Target, a Rieske domain-containing protein from Cuniculiplasma: MISVHNDGFDSKDRKRVQLDGEDITILKQNGKYFAFESKCPHKGGPLFLCRTLSDDRIMCPSHHIIFNLNNGDVLENPIPKTMGDYANCSKLKTYEVKINGEELEIIV

Starting nanobody (both chains are numbered sequentially): QVQLQESGGGLVQAGGSLRLSCVASGRSISDDVMVWFRQAPGKERKFVAAIWDDITYYAESVKGRFTISRDNAKNTVHLQMNSLKPEDTAVYYCHSSDFERREHYWGKGTQVTVSS

Structure prediction before any mutation:
Amino acid sequence: MISVHNDGFDSKDRKRVQLDGEDITILKQNGKYFAFESKCPHKGGPLFLCRTLSDDRIMCPSHHIIFNLNNGDVLENPIPKTMGDYANCSKLKTYEVKINGEELEIIV
Amino acid sequence: QVQLQESGGGLVQAGGSLRLSCVASGRSISDDVMVWFRQAPGKERKFVAAIWDDITYYAESVKGRFTISRDNAKNTVHLQMNSLKPEDTAVYYCHSSDFERREHYWGKGTQVTVSS
Repeated sequence: MISVHNDGFDSKDRKRVQLDGEDITILKQNGKYFAFESKCPHKGGPLFLCRTLSDDRIMCPSHHIIFNLNNGDVLENPIPKTMGDYANCSKLKTYEVKINGEELEIIV
Repeated sequence: QVQLQESGGGLVQAGGSLRLSCVASGRSISDDVMVWFRQAPGKERKFVAAIWDDITYYAESVKGRFTISRDNAKNTVHLQMNSLKPEDTAVYYCHSSDFERREHYWGKGTQVTVSS
């Protein structure tokens, strides 16, 4: 479990936590907190710079793969299947977030 | 529709500095996520730094030594590289991402070589 202050979010409502070998993005949206790995599971793109979409989805800036924030499923992968294994993208690692006063607790 | 051209690479001794530029043409990149990647011979392309609006992000290996910045008036992104190490030797690529259009583009790369 990692504990961080519930403040210091940037102008896109993100906070990045690099602690104990973890690189986690916390996203605040619509009164909810989401936590996920900061590097895109496809090829390590900067997922903390994702675009938020409706229905708790995010889009990675590198190749525009769309993930479900609630469970990490790949919802859309626009990379052509003709690119073979390069097109493969594993599930996004997500984490449970609990609010404890002025702290956020990330369940790793 | 977007063309990216990197410049500013070259040969430098360890401890030296270089400033890379990535000039975009075709449209404004002021709303894009702009990323620098690098690729050493025989290795995968790796993330270096990114800028989106006022947010910057750095790979741990370059944090404190490299600074990414954007000049929207010149449609240009820069990477200031200080305290260079031989491990920084790579081809550096500029990448742009437009979420609305769902387009992304790569530059051709610029070689950075850091000697002992």

All structures and binding changes here come from computed predictions of each variant's interface, not from measurements.

## Step 1: Ala50

What does mutating the nanobody's Ala50 to Met, in CDR2, do?

Result: Predicted binding is sharply reduced, and the starting design remains the incumbent. Ala50 only grazes target Leu49, and the Met variant cannot be placed reliably on the target. There may be too little room for a long side chain.

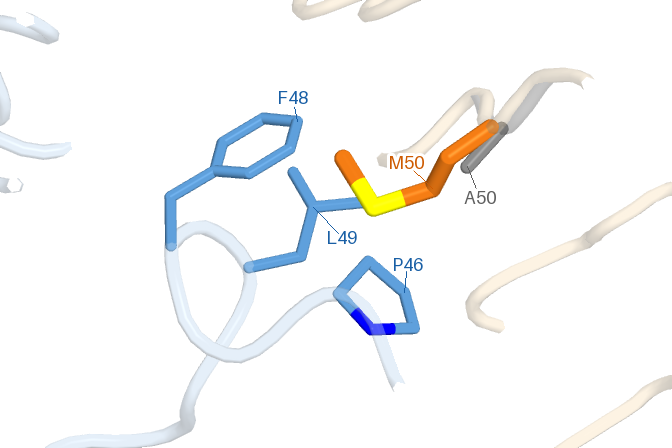
Ala50 to Met, laid onto the earlier design's pose, with the old side chain in gray, the new in orange, and target Pro46, Phe48 and Leu49 in blue. Only one of the repeated predictions is pictured each time, with dashes for its possible hydrogen bonds; the text follows the consensus of the predictions, so the two can differ.

## Step 2: Ala50

How does the more compact mutation Ala50 to Pro fare?

Result: The modelled interaction gets weaker, so Ala stays. Its light contact with target Leu49 gives way to an uncertain binding arrangement. Proline restricts the backbone and lacks an amide hydrogen, which may distort this part of CDR2.

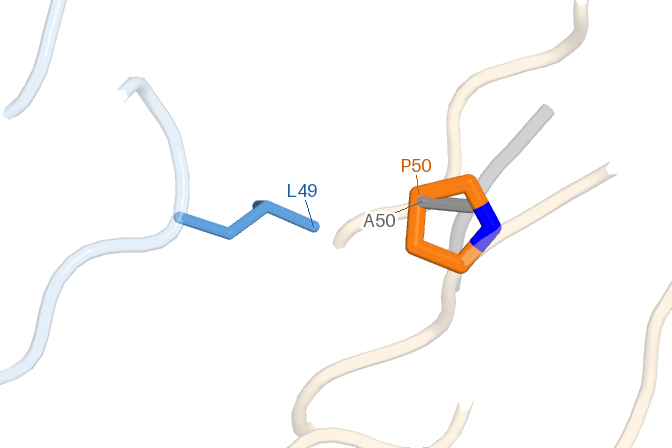
Ala50 to Pro, beside target Leu49.

## Step 3: Tyr57

What follows from mutating Tyr57 to Trp in CDR2?

Result: There is a large predicted loss, and Tyr is retained. Tyr57 hydrogen-bonds to target Arg16 and Asp23 and rests against Arg16 and Phe48, whereas Trp yields no dependable complex. Its larger ring system, which lacks a hydroxyl, probably fits this partly polar patch poorly.

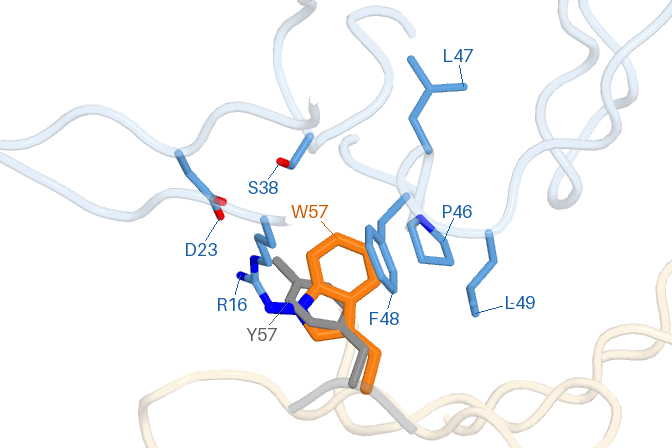
Tyr57 to Trp, with target residues including Arg16, Asp23 and Phe48.

## Step 4: Asp53

How does the design respond to Asp53 to Tyr, also in CDR2?

Result: Predicted affinity is lower, and the incumbent stands. Asp53 lies against target Lys12 and forms a salt bridge with it. Neutral Tyr cannot pair with that charge, which may be why the variant's placement is uncertain.

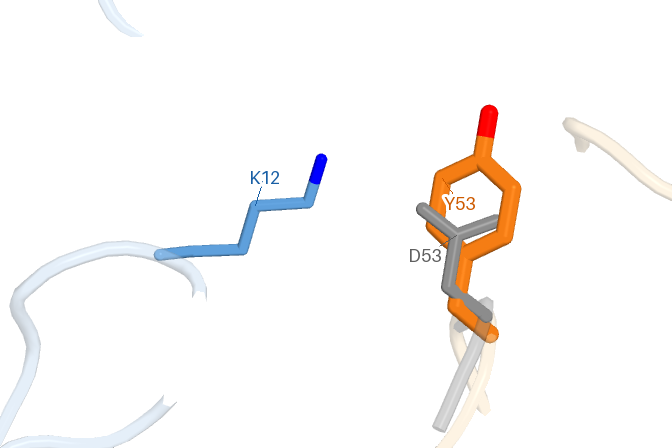
Asp53 to Tyr, beside target Lys12.

## Step 5: Glu100

In CDR3, what is the effect of Glu100 to Pro?

Result: The mutation is predicted to diminish binding greatly and is dropped. Glu100 forms a salt bridge with target Arg51, while the Pro variant has no clear binding mode. Proline removes the charge and may also force the loop into an unsuitable shape.

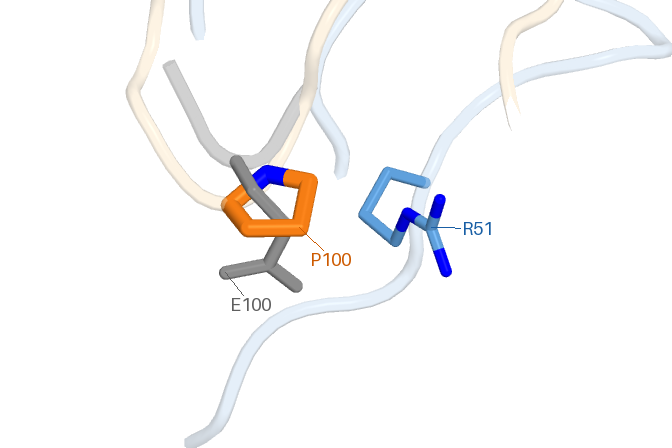
Glu100 to Pro, beside target Arg51.

## Step 6: Glu100

What about Glu100 to Asp at the same position?

Result: Predicted binding is improved, and this variant becomes the incumbent. Asp keeps the salt bridge to target Arg51 with a side chain one carbon shorter. It may give up less flexibility in pairing, though the contacts alone do not explain the gain.

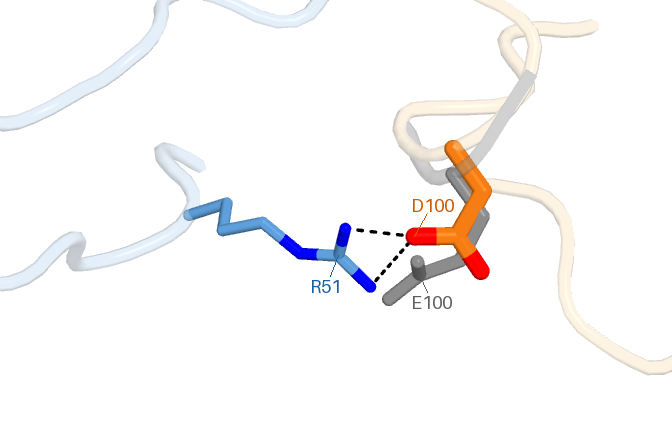
Glu100 to Asp, beside target Arg51.

## Step 7: Phe99

What happens when Phe99 to Tyr adds a hydroxyl in CDR3?

Result: The modelled interaction gets much weaker, so Phe stays. Its ring nestles among target Cys50, Arg51, Met59, Pro61 and His64, while the Tyr variant cannot be positioned with confidence. This largely nonpolar pocket may lack the space or a partner for a hydroxyl.

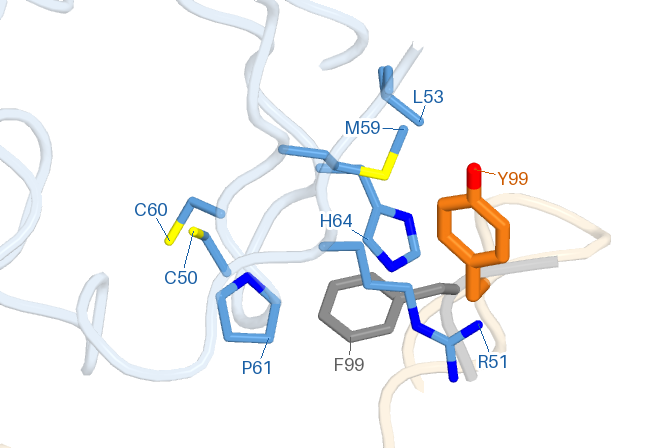
Phe99 to Tyr, with target residues including Cys50, Arg51, Met59, Pro61 and His64.

## Step 8: Asp98

What does the charge reversal Asp98 to Lys do in CDR3?

Result: Predicted affinity is far lower, and the mutation is discarded. Asp98 only brushes target His64, so its contacts do not explain why Lys leaves no reliable complex. Asp may instead help shape the loop.

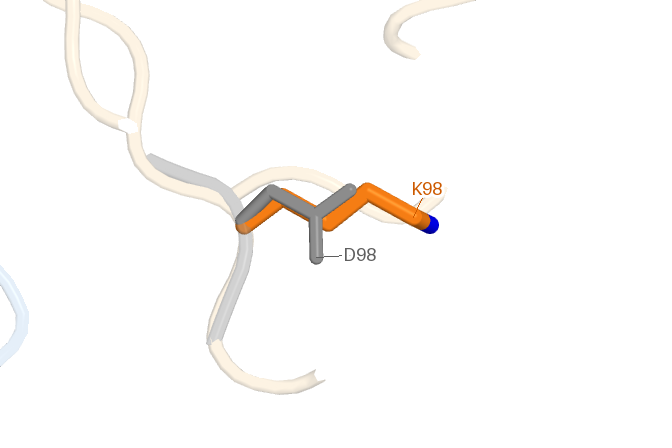
Asp98 to Lys, with no target residue close enough to be drawn.

## Step 9: Ser97

How does the neighbouring CDR3 mutation Ser97 to Glu turn out?

Result: It brings a large predicted loss, and Ser remains. Ser97 sits against target Pro61 and hydrogen-bonds to that residue's backbone and to target His64. With Glu the binding mode is unresolved, plausibly because a longer, charged side chain neither fits nor donates a hydrogen bond.

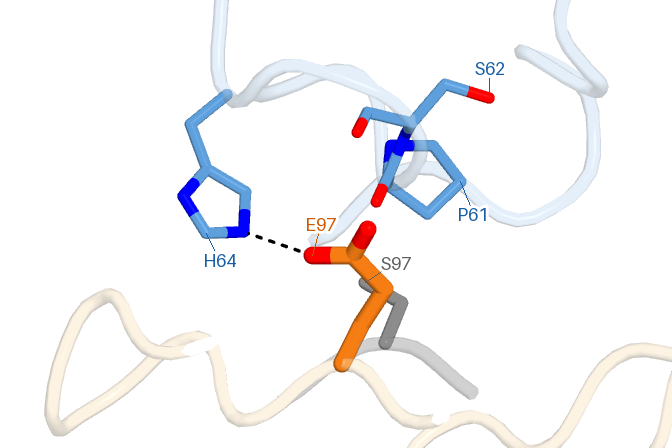
Ser97 to Glu, with target Pro61, Ser62 and His64.

## Step 10: Arg102

Further along CDR3, what comes of Arg102 to Tyr?

Result: Predicted binding is greatly reduced, so the incumbent holds. Arg102 lies along target Met59 and His64 and forms a salt bridge with Glu76. Tyr gives no convincing placement, suggesting that a neutral ring cannot replace arginine's reach and positive charge.

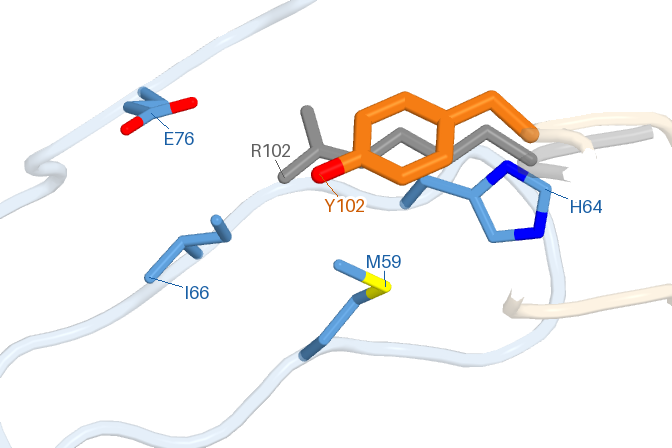
Arg102 to Tyr, with target Met59, His64, Ile66 and Glu76.

## Step 11: Asp98

What is the outcome of Asp98 to Glu, which lengthens this CDR3 acid?

Result: The modelled interaction is far weaker, and Asp is kept. Asp98 has only marginal contact with target His64, yet Glu, like Lys, leaves the complex uncertain. Negative charge alone is therefore not enough, and the loop may depend on Asp's short geometry.

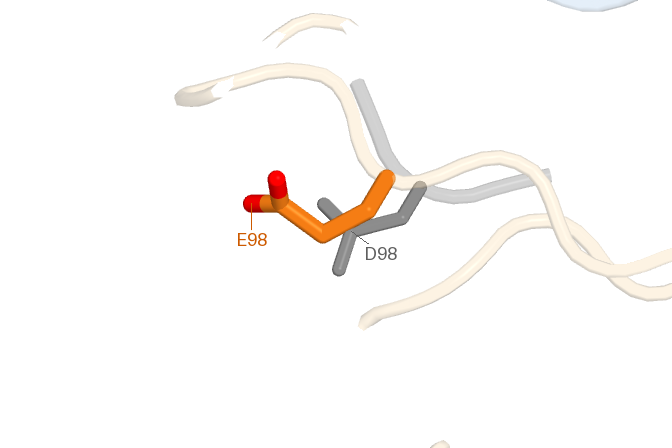
Asp98 to Glu, with no target residue near enough to show.

## Step 12: Phe99

How does Phe99 to Thr in CDR3 compare with the incumbent?

Result: Predicted affinity is much lower, and Thr is set aside. Phe spans the target pocket around Met59, Pro61 and His64, whereas Thr gives no trustworthy arrangement. A short, polar side chain probably leaves much of that space empty.

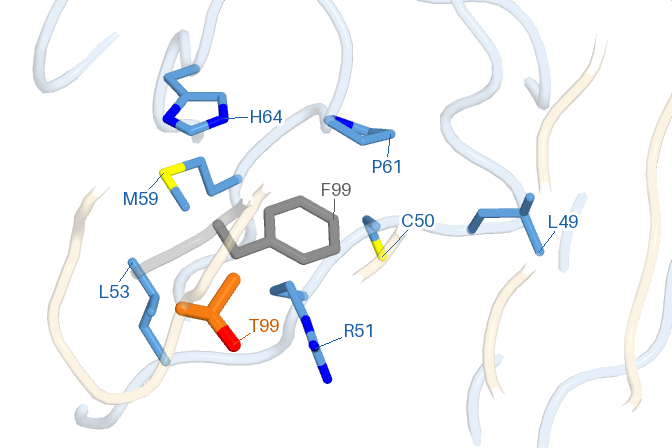
Phe99 to Thr, with target residues including Cys50, Met59, Pro61 and His64.

## Step 13: Ile55

Back in CDR2, what does Ile55 to Asn change?

Result: The mutation is predicted to boost binding and joins Asp100 in the incumbent. Ile55 rests against target Asp10 and Lys12, while Asn hydrogen-bonds to Ser11 between them. An amide likely suits this polar loop better than a hydrocarbon. New contacts elsewhere may contribute: nanobody Phe37 meets target Pro46, and nanobody Ala50 settles against target Leu49.

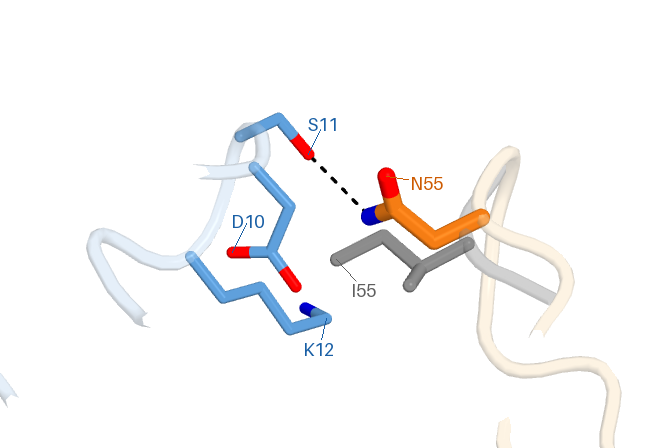
Ile55 to Asn, with target Asp10, Ser11 and Lys12.

## Step 14: Phe99

What happens with Phe99 to Ala in CDR3?

Result: A large predicted loss follows, and Phe stays. A methyl group cannot cover the ring's contact area from target Cys50 to His64, and the variant finds no well-defined position. Together with Tyr and Thr, this suggests a pocket closely matched to a plain phenyl ring.

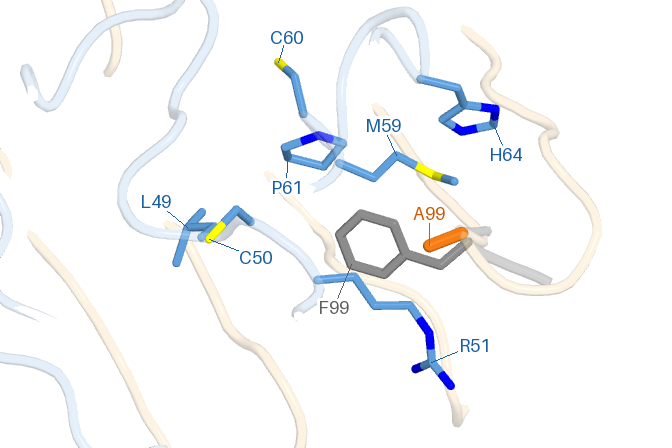
Phe99 to Ala, with target residues including Cys50, Arg51, Met59, Pro61 and His64.

## Step 15: Asp100

What is the effect of Asp100 to Phe in CDR3?

Result: Predicted binding is reduced, so Asp is retained. Phe still leans against target Arg51, but the salt bridge is gone. Contact with a ring appears to be worth less here than pairing opposite charges.

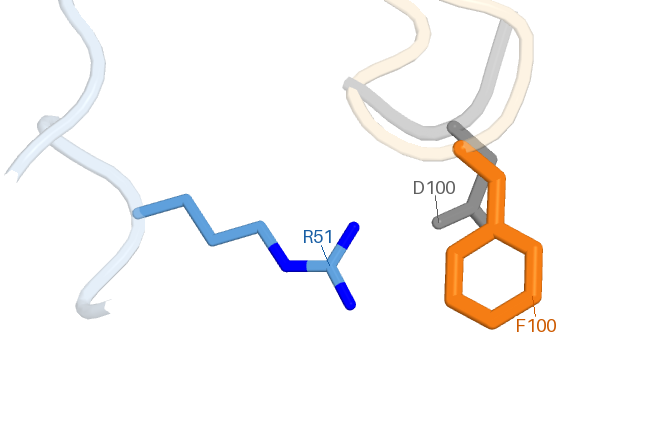
Asp100 to Phe, beside target Arg51.

## Step 16: His104

How does His104 to Tyr, late in CDR3, fare?

Result: The modelled interaction gets stronger, and Tyr104 enters the incumbent. Both rings lie against target Ser62, His63 and His64, but Tyr lacks histidine's hydrogen bond to the Ser62 backbone. Nanobody His95 now touches Ser62 and bonds to that backbone, and nanobody Phe47 gains contact with target Pro46.

Meanwhile, nanobody Ala50 and Arg102 lose their packing with target Leu49 and His64, respectively, and nanobody Tyr57 loses a hydrogen bond to target Asp10. The gain may reflect this wider resettling as well as the larger ring.

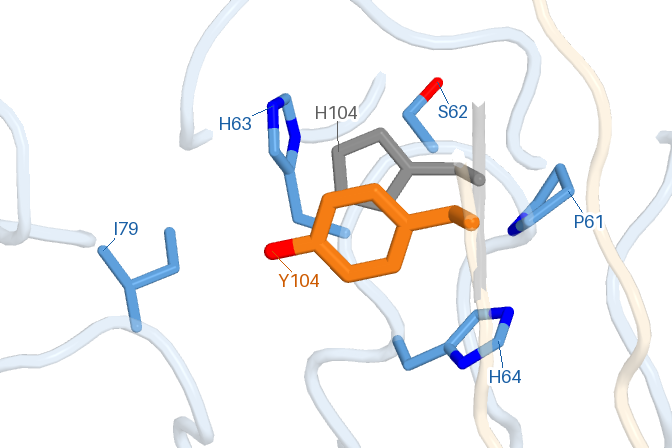
His104 to Tyr, with target residues including Ser62, His63 and His64.

## Step 17: His95

At the base of CDR3, what does His95 to Asp do?

Result: Predicted affinity is far lower, and the incumbent stands. His95 touches target Ser62 and hydrogen-bonds to its backbone, while the Asp variant cannot be placed reliably. The shorter, negatively charged side chain probably cannot reproduce that bond.

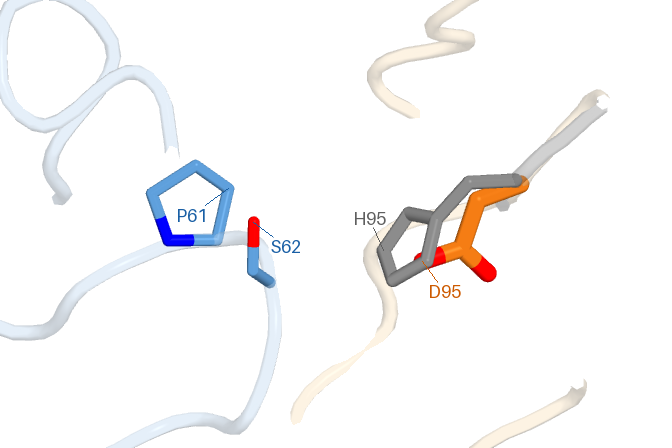
His95 to Asp, laid onto the earlier design's pose, with target Pro61 and Ser62.

## The resulting design

The best design overall comes from step 16 and carries Ile55 to Asn, Glu100 to Asp and His104 to Tyr. Its predicted binding is greatly improved over the start, and its interface is modelled with confidence.

Final sequence: QVQLQESGGGLVQAGGSLRLSCVASGRSISDDVMVWFRQAPGKERKFVAAIWDDNTYYAESVKGRFTISRDNAKNTVHLQMNSLKPEDTAVYYCHSSDFDRREYYWGKGTQVTVSS

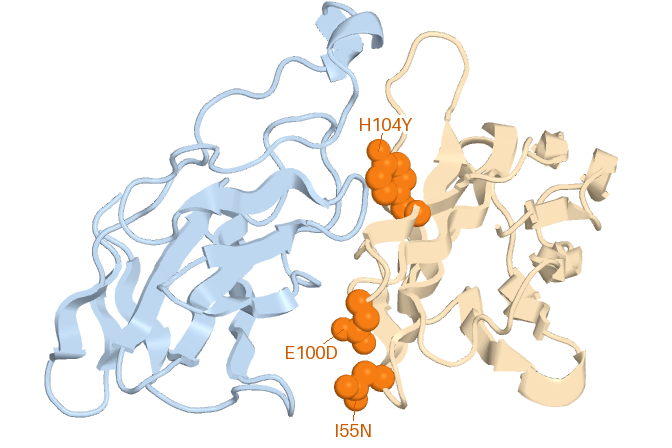
The whole final complex, with the target in pale blue, the nanobody in pale orange and the side chains that differ from the start as orange spheres.

## What this target wants

In CDR3, the predictions favor Phe99 in the pocket formed by target Cys50, Arg51, Met59, Pro61 and His64. Around it, they favor hydrogen bonds from nanobody His95 and the small Ser97 to the target backbone, and a Tyr104 ring against target Ser62 through His64.

They also favor matched charges: nanobody Asp53, Asp100 and Arg102 pair with target Lys12, Arg51 and Glu76, respectively. In CDR2, polar Asn55 suits target Ser11, Tyr57 lies on target Phe48 and Leu49, and small Ala is preferred at position 50. Nanobody Val33, Phe37, Phe47 and Trp52 add nonpolar contacts along target Pro46 to Cys50, though no step tests them.

The predictions argue against removing the salt bridges, shrinking Phe99 or giving it a hydroxyl, adding bulk at nanobody positions 50, 57 or 97, and placing acids at 95 or 97 or proline at 50 or 100. They also favor keeping Asp98, a reminder that a residue with little target contact is not necessarily free to change.